Q: The target is a PD-(D/E)XK nuclease superfamily protein from Aeromonas.

Target sequence: MYGLKAISAFVINHPIYGLTRIEPHQQQVSGSVDRKFPFFLQSAYKAPEPNVIILIEGQGHKKAAFEWLKTESAKCTTKNIKCFDLADFTLWI

Starting minibinder: MVEEEEDEEDLRRRSEALIDLAQALRKVRRRIERLKASGGDGEEIEELEKMYERLKKALWEFMEEFEERERRRRRQ

The predicted pose of the binder on its target:
Amino acid sequence: MYGLKAISAFVINHPIYGLTRIEPHQQQVSGSVDRKFPFFLQSAYKAPEPNVIILIEGQGHKKAAFEWLKTESAKCTTKNIKCFDLADFTLWI
Amino acid sequence: MVEEEEDEEDLRRRSEALIDLAQALRKVRRRIERLKASGGDGEEIEELEKMYERLKKALWEFMEEFEERERRRRRQ
């Protein structure tokens, strides 16, 4: 249980925000990724980078769960955590 | 020590590829949006939407490949 590390993500050096970890998650089956959203948030909080993007795409997430994840990510005061779908991510990059 | 340097280089390369793919998606999406706003040719819009979906699929398959590689590495 403890010894599991976060799966290796992508890390970029954003010209404005600096070092940013990108953790992509896609689901083709309705609902199953939504149950993992609290885990994604906890993983983002623990990541060493000062900026983390939780990237969610696919047919399996519900609008309310996605809005919850965005709201909870914005509450973090020790680092910058953002939750994007692919469209928002491509505009942000 | 040497393995750590190779892992850092691989991370940089895959992260640069992610940026390139995301920028390509943005360019195609912007072109579609401009054509729709101007009442552009419906066939051209359809072809660009197909290209956008192919690029989106390629991006997610690219990211999935690295997630699967990382899972296999951890099992060893």

Every structure and outcome here is a computed prediction of the interface, with no experiment behind it.

What does E70K do in the binder's second helix?

A: Predicted affinity is essentially unchanged. E70 only grazes the target's I7, and lysine finds no lasting partner. Elsewhere, the binder's W60 gains a hydrogen bond to target Q26, while its L11 loses target V11. Position 70 seems too peripheral for a charge reversal to matter, and the starting design remains the baseline.

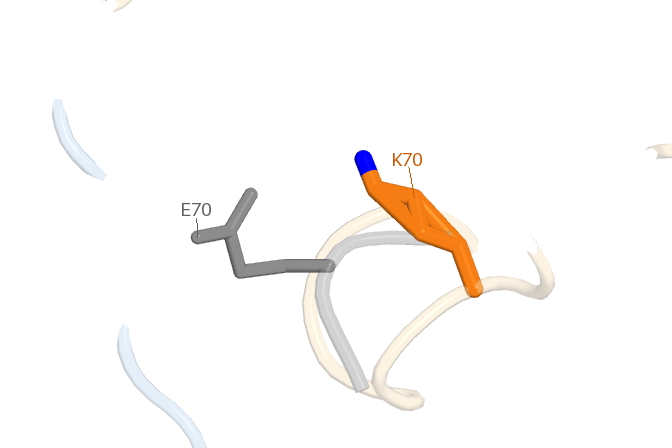
E70K is shown with no target residue near enough to draw; close-ups use gray for the old side chain, orange for the new and blue for the target. Here and below, any dashes link polar atoms that lie close in one sampled model; some don't hold up in repeat predictions, and the text doesn't count them.

Q: What about E67W, one turn earlier?

A: It is predicted to be tolerated, with no real gain. The glutamate brushes target I7 and P24, whereas tryptophan lies against target S8 and A9. There appears to be room for a large ring, but covering these small loop residues earns little, so the mutation is not kept.

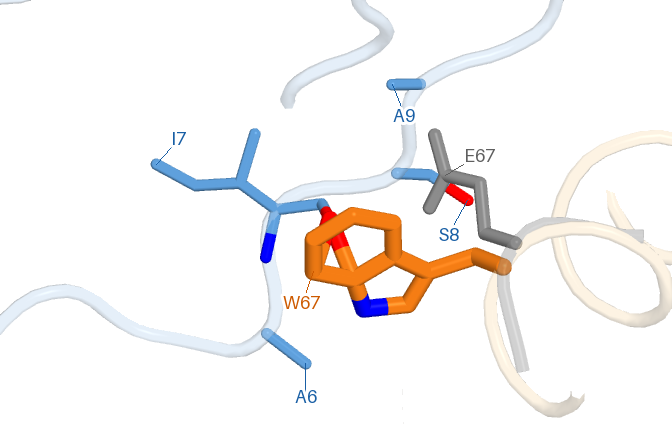
E67W is shown with target A6, I7, S8 and A9.

Q: How does I19T/R71E fare, with a mutation in each helix?

A: It scores below the baseline. In the first helix, I19 packs against target I12 and I93, and the smaller, more polar threonine retains only I93. Position 71 loses its faint touch on target I7, and the salt bridge from binder K56 to target E57 disappears. Reduced hydrophobic cover is a plausible cost, though the two mutations cannot be separated.

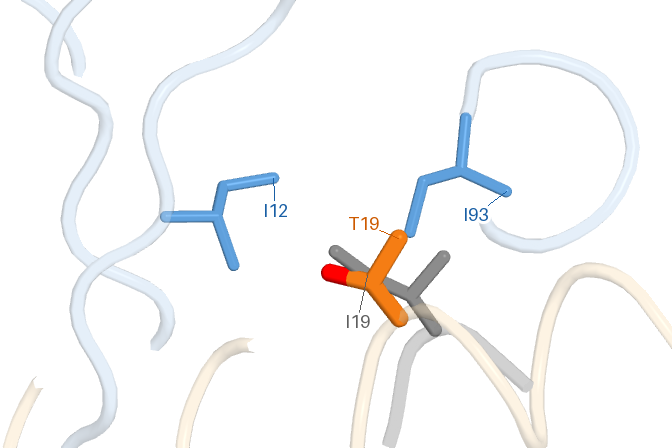
I19T is shown with target I12 and I93.

Q: And S15L/R29V, both in the first helix?

A: Predicted affinity is far lower, and the binder has no reliable placement. In the baseline, S15 hydrogen-bonds to the backbone of target V11, and R29 rests on target A87. Leucine removes the hydroxyl and adds bulk beside a target strand, while valine lacks arginine's reach. Either change could be responsible.

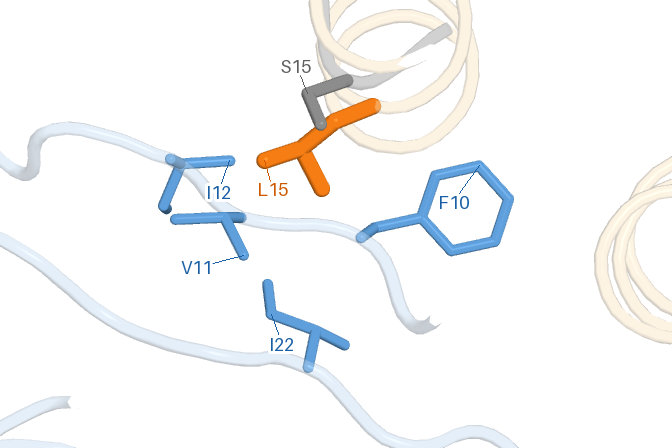
S15L, laid onto the earlier pose, is shown with target F10, V11, I12 and I22.

Q: What happens with larger side chains in I19Y/A22I?

A: This variant comes out far behind in the prediction, with no trustworthy docking arrangement. The binder's I19 and A22 both sit against target I93, and I19 also meets target I12. Enlarging neighbors on the same helical face may overfill that space, however well hydrophobic groups suit the surface.

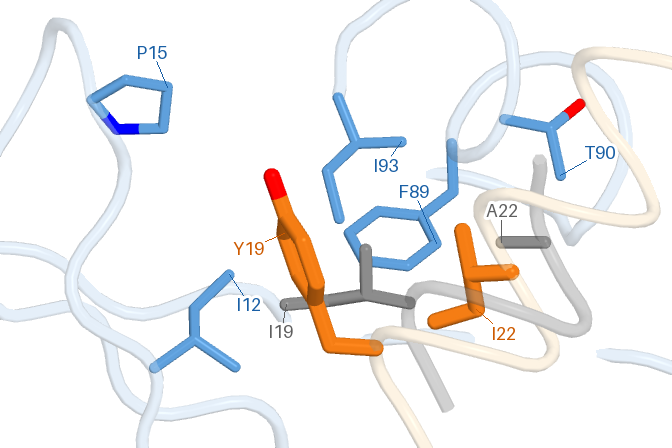
I19Y/A22I is shown with target I12, P15, F89, T90 and I93.

Q: Where does S15T/E67M land?

A: It scores above the baseline and replaces it. Threonine keeps a hydroxyl and adds a methyl group: it packs on target I12 and hydrogen-bonds to the backbone of target N13 instead of V11. Methionine turns a marginal glutamate contact into packing across target S8, A9, F10 and P24. The binder's L18 also picks up target I93, and its A22 moves from I93 to target T90.

A flexible, nonpolar chain may reach the F10 and P24 patch in a way that tryptophan does not, but neither mutation can claim the gain alone.

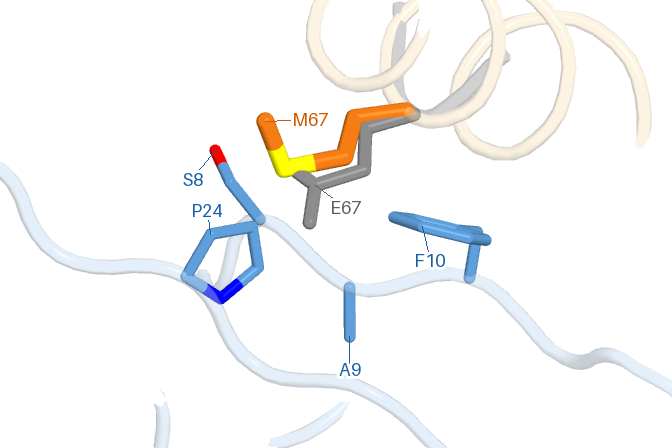
E67M is shown with target S8, A9, F10 and P24.

Q: With S15T/E67M in place, what does L11Y do?

A: The prediction puts it level with the baseline. Leucine packs on target I12 and N13. Tyrosine packs on target V11 and I12 and hydrogen-bonds to the backbone along V11 to N13. However, binder T15 loses its own bond to N13, and binder L18 and A22 lose target I93 and T90. The gains and losses seem to cancel, and leucine stays.

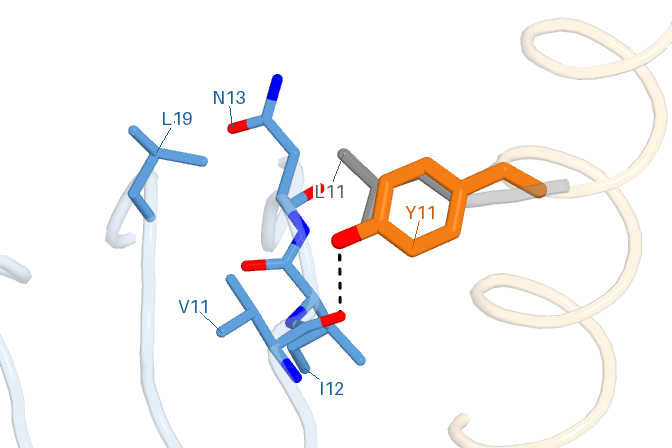
L11Y is shown with target V11, I12, N13 and L19.

Q: How about A22E/R29S?

A: The pair is predicted to be severely damaging, leaving the binding mode uncertain. A22 fits against target T90, while R29 packs on target A87 and hydrogen-bonds to T90. Glutamate would push a larger, charged group into a close contact, and serine is probably too short to replace arginine. Both changes face the same target helix, and their effects are entangled.

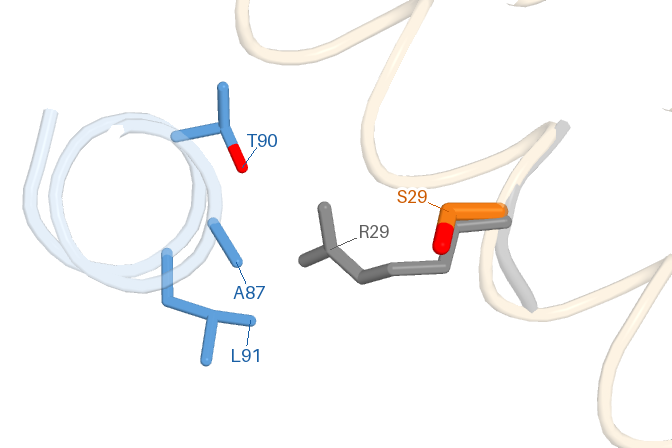
R29S, laid onto the earlier pose, is shown with target A87, T90 and L91.

Q: Does K56R, in the second helix, change anything?

A: Predicted affinity holds steady. Lysine forms a salt bridge with target E57 and packs on target L86. Arginine does both and also packs against E57. Each offers a positive tip on a long nonpolar stem, which likely makes them interchangeable here. The baseline keeps lysine.

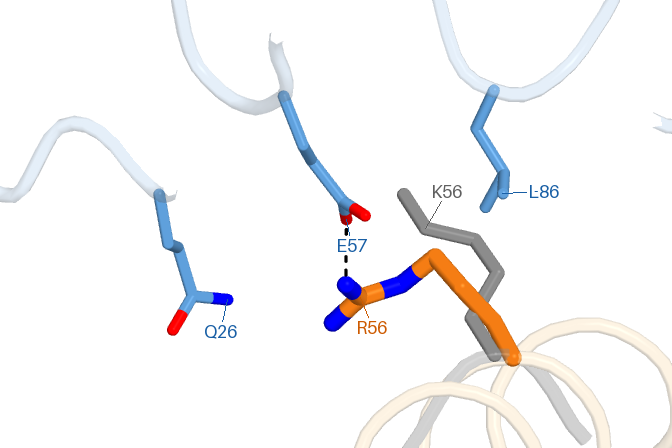
K56R is shown with target Q26, E57 and L86.

Q: And W60F, a turn further along?

A: Predicted affinity is higher, and this variant becomes the baseline. Tryptophan lies across target P24, H25, Q26 and E57. Phenylalanine gives up H25, keeps the others and reaches target L55. The smaller, wholly nonpolar ring may settle better against these strands. Because the mutation is made alone, the improvement belongs to it, even though the contact changes are modest.

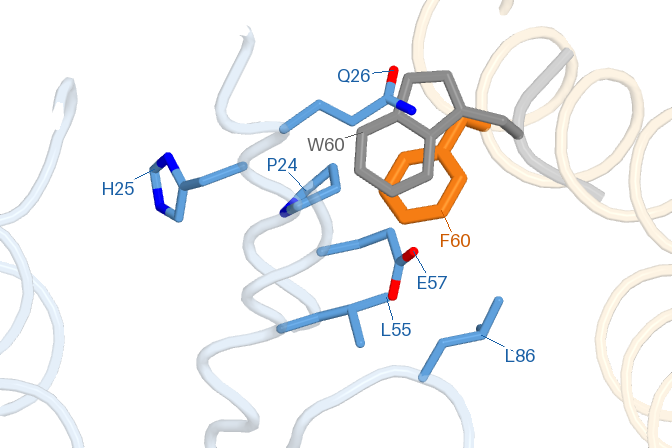
W60F is shown with target P24, H25, Q26, L55, E57 and L86.

Q: Now that the baseline carries S15T/W60F/E67M, what comes of R29I/F66L?

A: It scores about the same and is not adopted. Isoleucine loses arginine's hydrogen bonds to target T90 and the A87 backbone, and only skims those residues. Leucine at 66 still packs on target F10. The binder's R14 and F62 leave F10, while its M63 gains target L55 and F89, perhaps in compensation. So R29's hydrogen bonds look dispensable, at least in this combination.

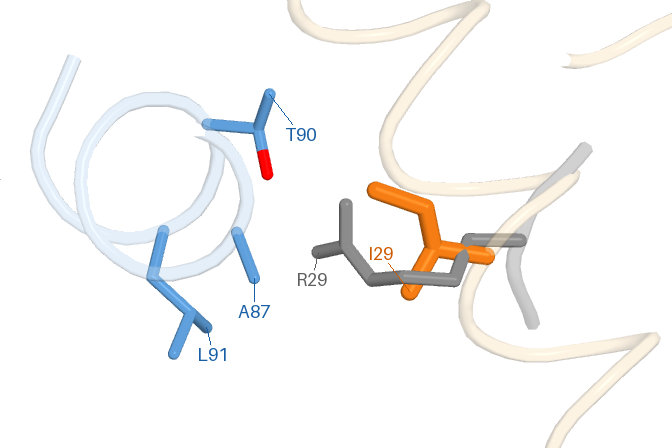
R29I is shown with target A87, T90 and L91.

Q: What is the result for I19N/F60R?

A: Behind the baseline in the prediction, with a shifted pose. I19 packs on target P15 in the baseline, while asparagine only just reaches target I12. Arginine at 60 makes a salt bridge with target E57 and packs on target L86, but abandons the ring's contacts with P24, Q26 and L55. Binder L11 also slips off target I12 and N13. The new charge pair apparently cannot make up for the packing lost across the variant.

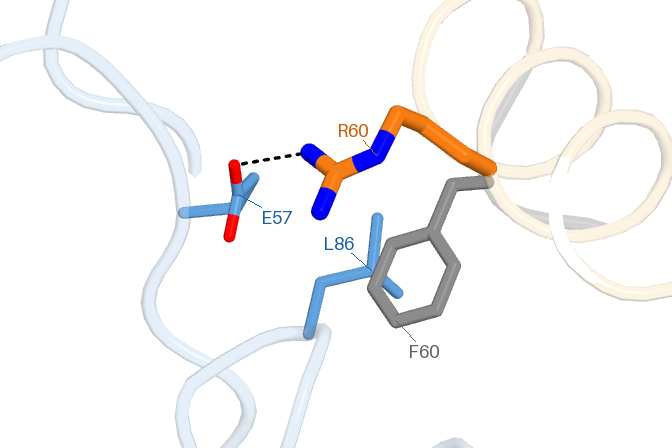
F60R is shown with target E57 and L86.

Q: What does R14N do in the first helix?

A: It is predicted to be neutral. Arginine packs on target F10 and hydrogen-bonds to the backbone of target V11. Asparagine keeps the packing without the bond, and binder L11 gains a contact with target L19. Neither the positive charge nor that bond seems essential, though nothing is gained and R14 stays.

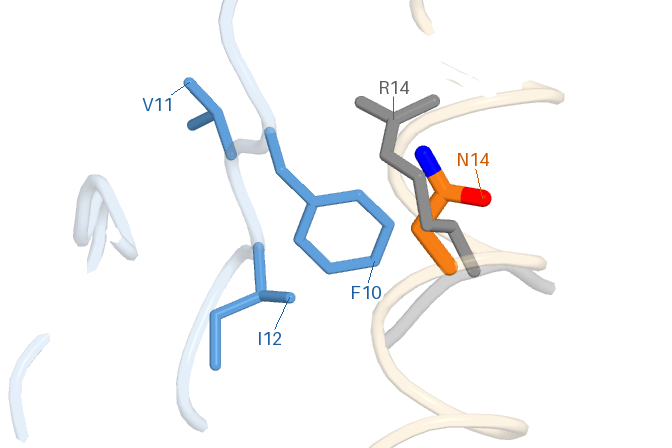
R14N is shown with target F10, V11 and I12.

Q: And R71H, toward the end of the second helix?

A: Predicted affinity is lower. R71 makes a backbone hydrogen bond with target S8. Histidine instead packs on target A6 and I7 and bonds to the I7 backbone. The binder's R74 also ends up near target R21, where like charges may repel. That and the lost S8 bond could contribute, but the contacts do not clearly explain the drop.

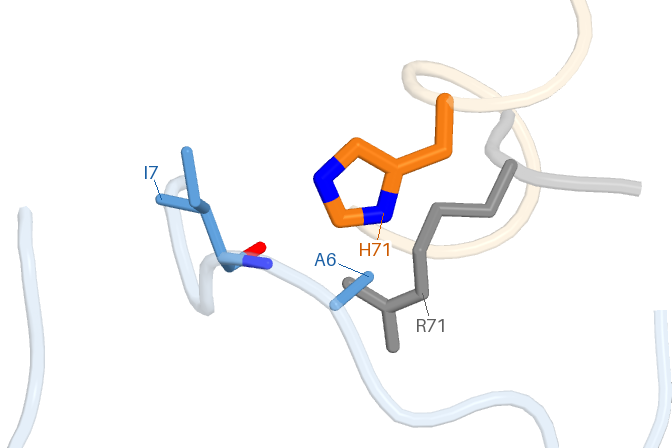
R71H is shown with target A6 and I7.

Q: What if R14N is combined with another mutation, as R14N/E70A?

A: The pair is predicted to be tolerated, without displacing the baseline. Asparagine again holds target F10 and loses the V11 backbone bond. At 70, a glancing contact with target S8 becomes an equally faint one with target I7. This agrees with E70K in suggesting that the glutamate contributes little.

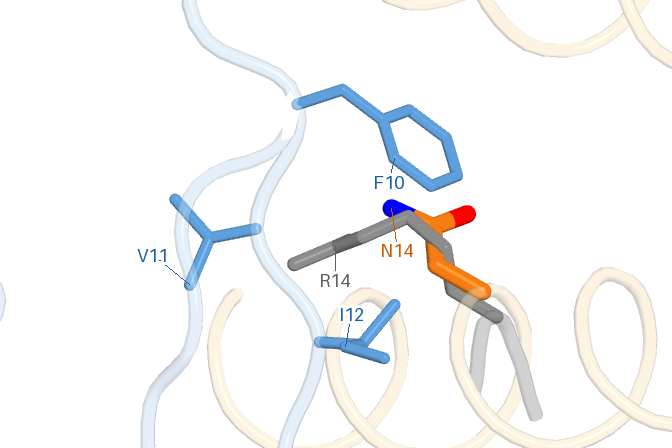
R14N is shown with target F10, V11 and I12.

Q: How does A22T/F60S compare?

A: It scores far below the baseline, and no dependable pose emerges. Serine removes the ring that covers target P24, Q26, L55 and E57, while threonine adds a branch where alanine meets target T90. A gap under one helix and crowding under the other are both plausible. Every variant that enlarges A22 fares badly in the prediction, but each carries a second mutation.

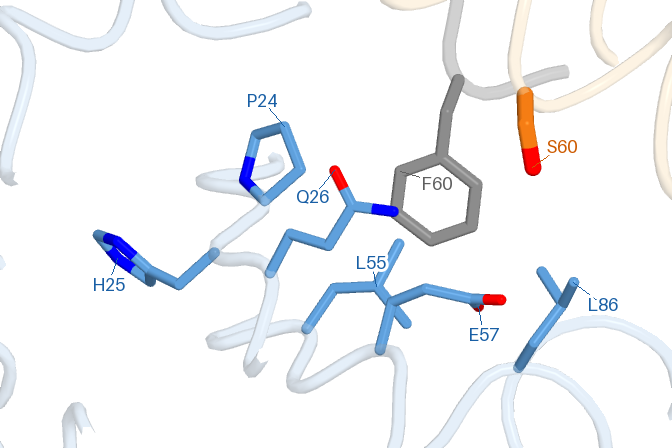
F60S is shown with target P24, H25, Q26, L55, E57 and L86.

Q: What about two threonines, in L11T/F60T?

A: Predicted affinity is much lower, and the model cannot place the binder with confidence. L11 normally lies along target V11, I12 and N13, and F60 covers the patch around target P24 and L55. Threonine is shorter and more polar than either, so both helices probably lose support. How much each loss matters is unresolved.

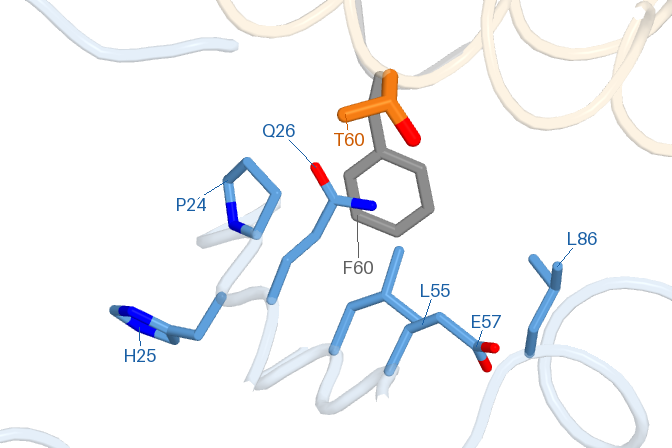
F60T, laid onto the earlier pose, is shown with target P24, H25, Q26, L55, E57 and L86.

Q: Where does L11R/R74I come out?

A: Far behind in the prediction. Arginine at 11 keeps none of leucine's packing on target V11 to N13, and isoleucine at 74 loses a light touch on target A6 and S8. Binder I19 also leaves target P15. A charged group seems poorly suited to that largely hydrophobic strand, where tyrosine is accepted, though the change at 74 may share the blame.

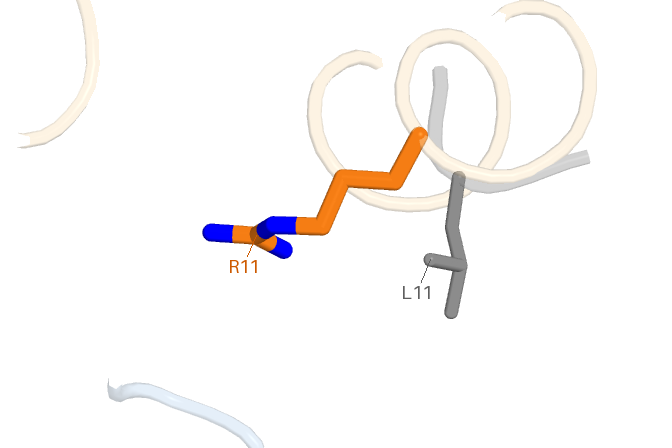
L11R is shown with no target residue close enough to draw.

Q: And F66M/R74V?

A: It is predicted to be strongly damaging. Methionine still packs on target F10, and valine at 74 has no stable contact. Binder L11 loses target I12 and N13, while the backbone hydrogen bonds shift: binder R14 moves from target V11 to A9, and binder T15 bonds to V11.

These changes do not readily account for so large a fall. Both variants with a branched, nonpolar residue at 74 score far lower, so R74 may matter more than its faint contacts suggest, but it is never changed alone.

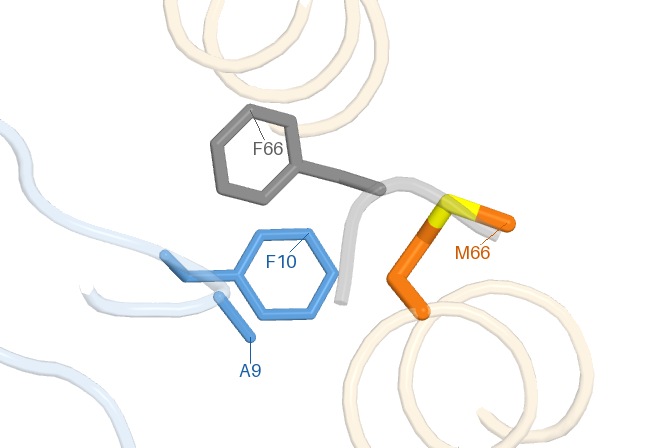
F66M is shown with target A9 and F10.

Q: Which design is best overall?

A: The one carrying S15T/W60F/E67M. Its predicted affinity is far higher than that of the start, and its modelled interface is confident.

Final sequence: MVEEEEDEEDLRRRTEALIDLAQALRKVRRRIERLKASGGDGEEIEELEKMYERLKKALFEFMEEFMERERRRRRQ

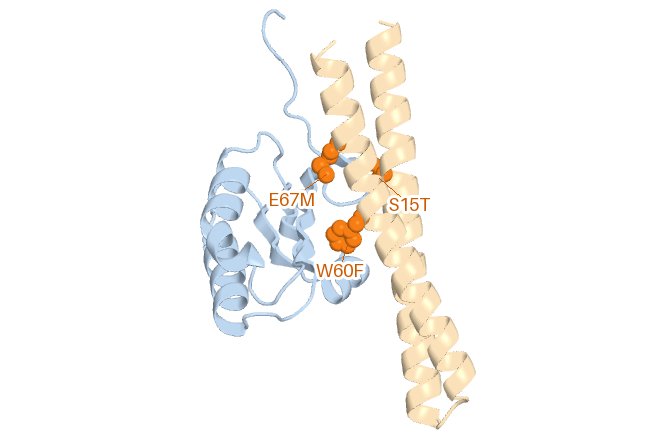
The final complex is shown with the target in pale blue, the binder in pale orange and the side chains that differ from the start as orange spheres.

Q: What does this target want from a binder?

A: The predictions favor well-fitted hydrophobic packing from both helices. Target F10 is central, surrounded by the binder's R14, L18, F62, M63, F66 and M67, although L18, F62 and M63 are never varied.

In the first helix, they favor leucine or tyrosine at 11 and a small hydroxyl-bearing residue at 15, against the target's V11 to N13 strand. Isoleucine at 19 and alanine at 22 are worth keeping, with binder L25, R26 and R29 meeting the target helix around T90. In the second helix, they favor a positive residue at 56 for target E57, phenylalanine at 60 over target P24 and L55, and methionine at 67, whose benefit is seen only together with T15. Positions 14 and 70 accept the substitutions tried.

The predictions argue against small or charged residues at 11 and 60, polar replacements at 19, added bulk at 19 and 22, and replacing R71 or R74. Most of these cautions rest on paired mutations, so they are less certain than the preference for phenylalanine over tryptophan at 60.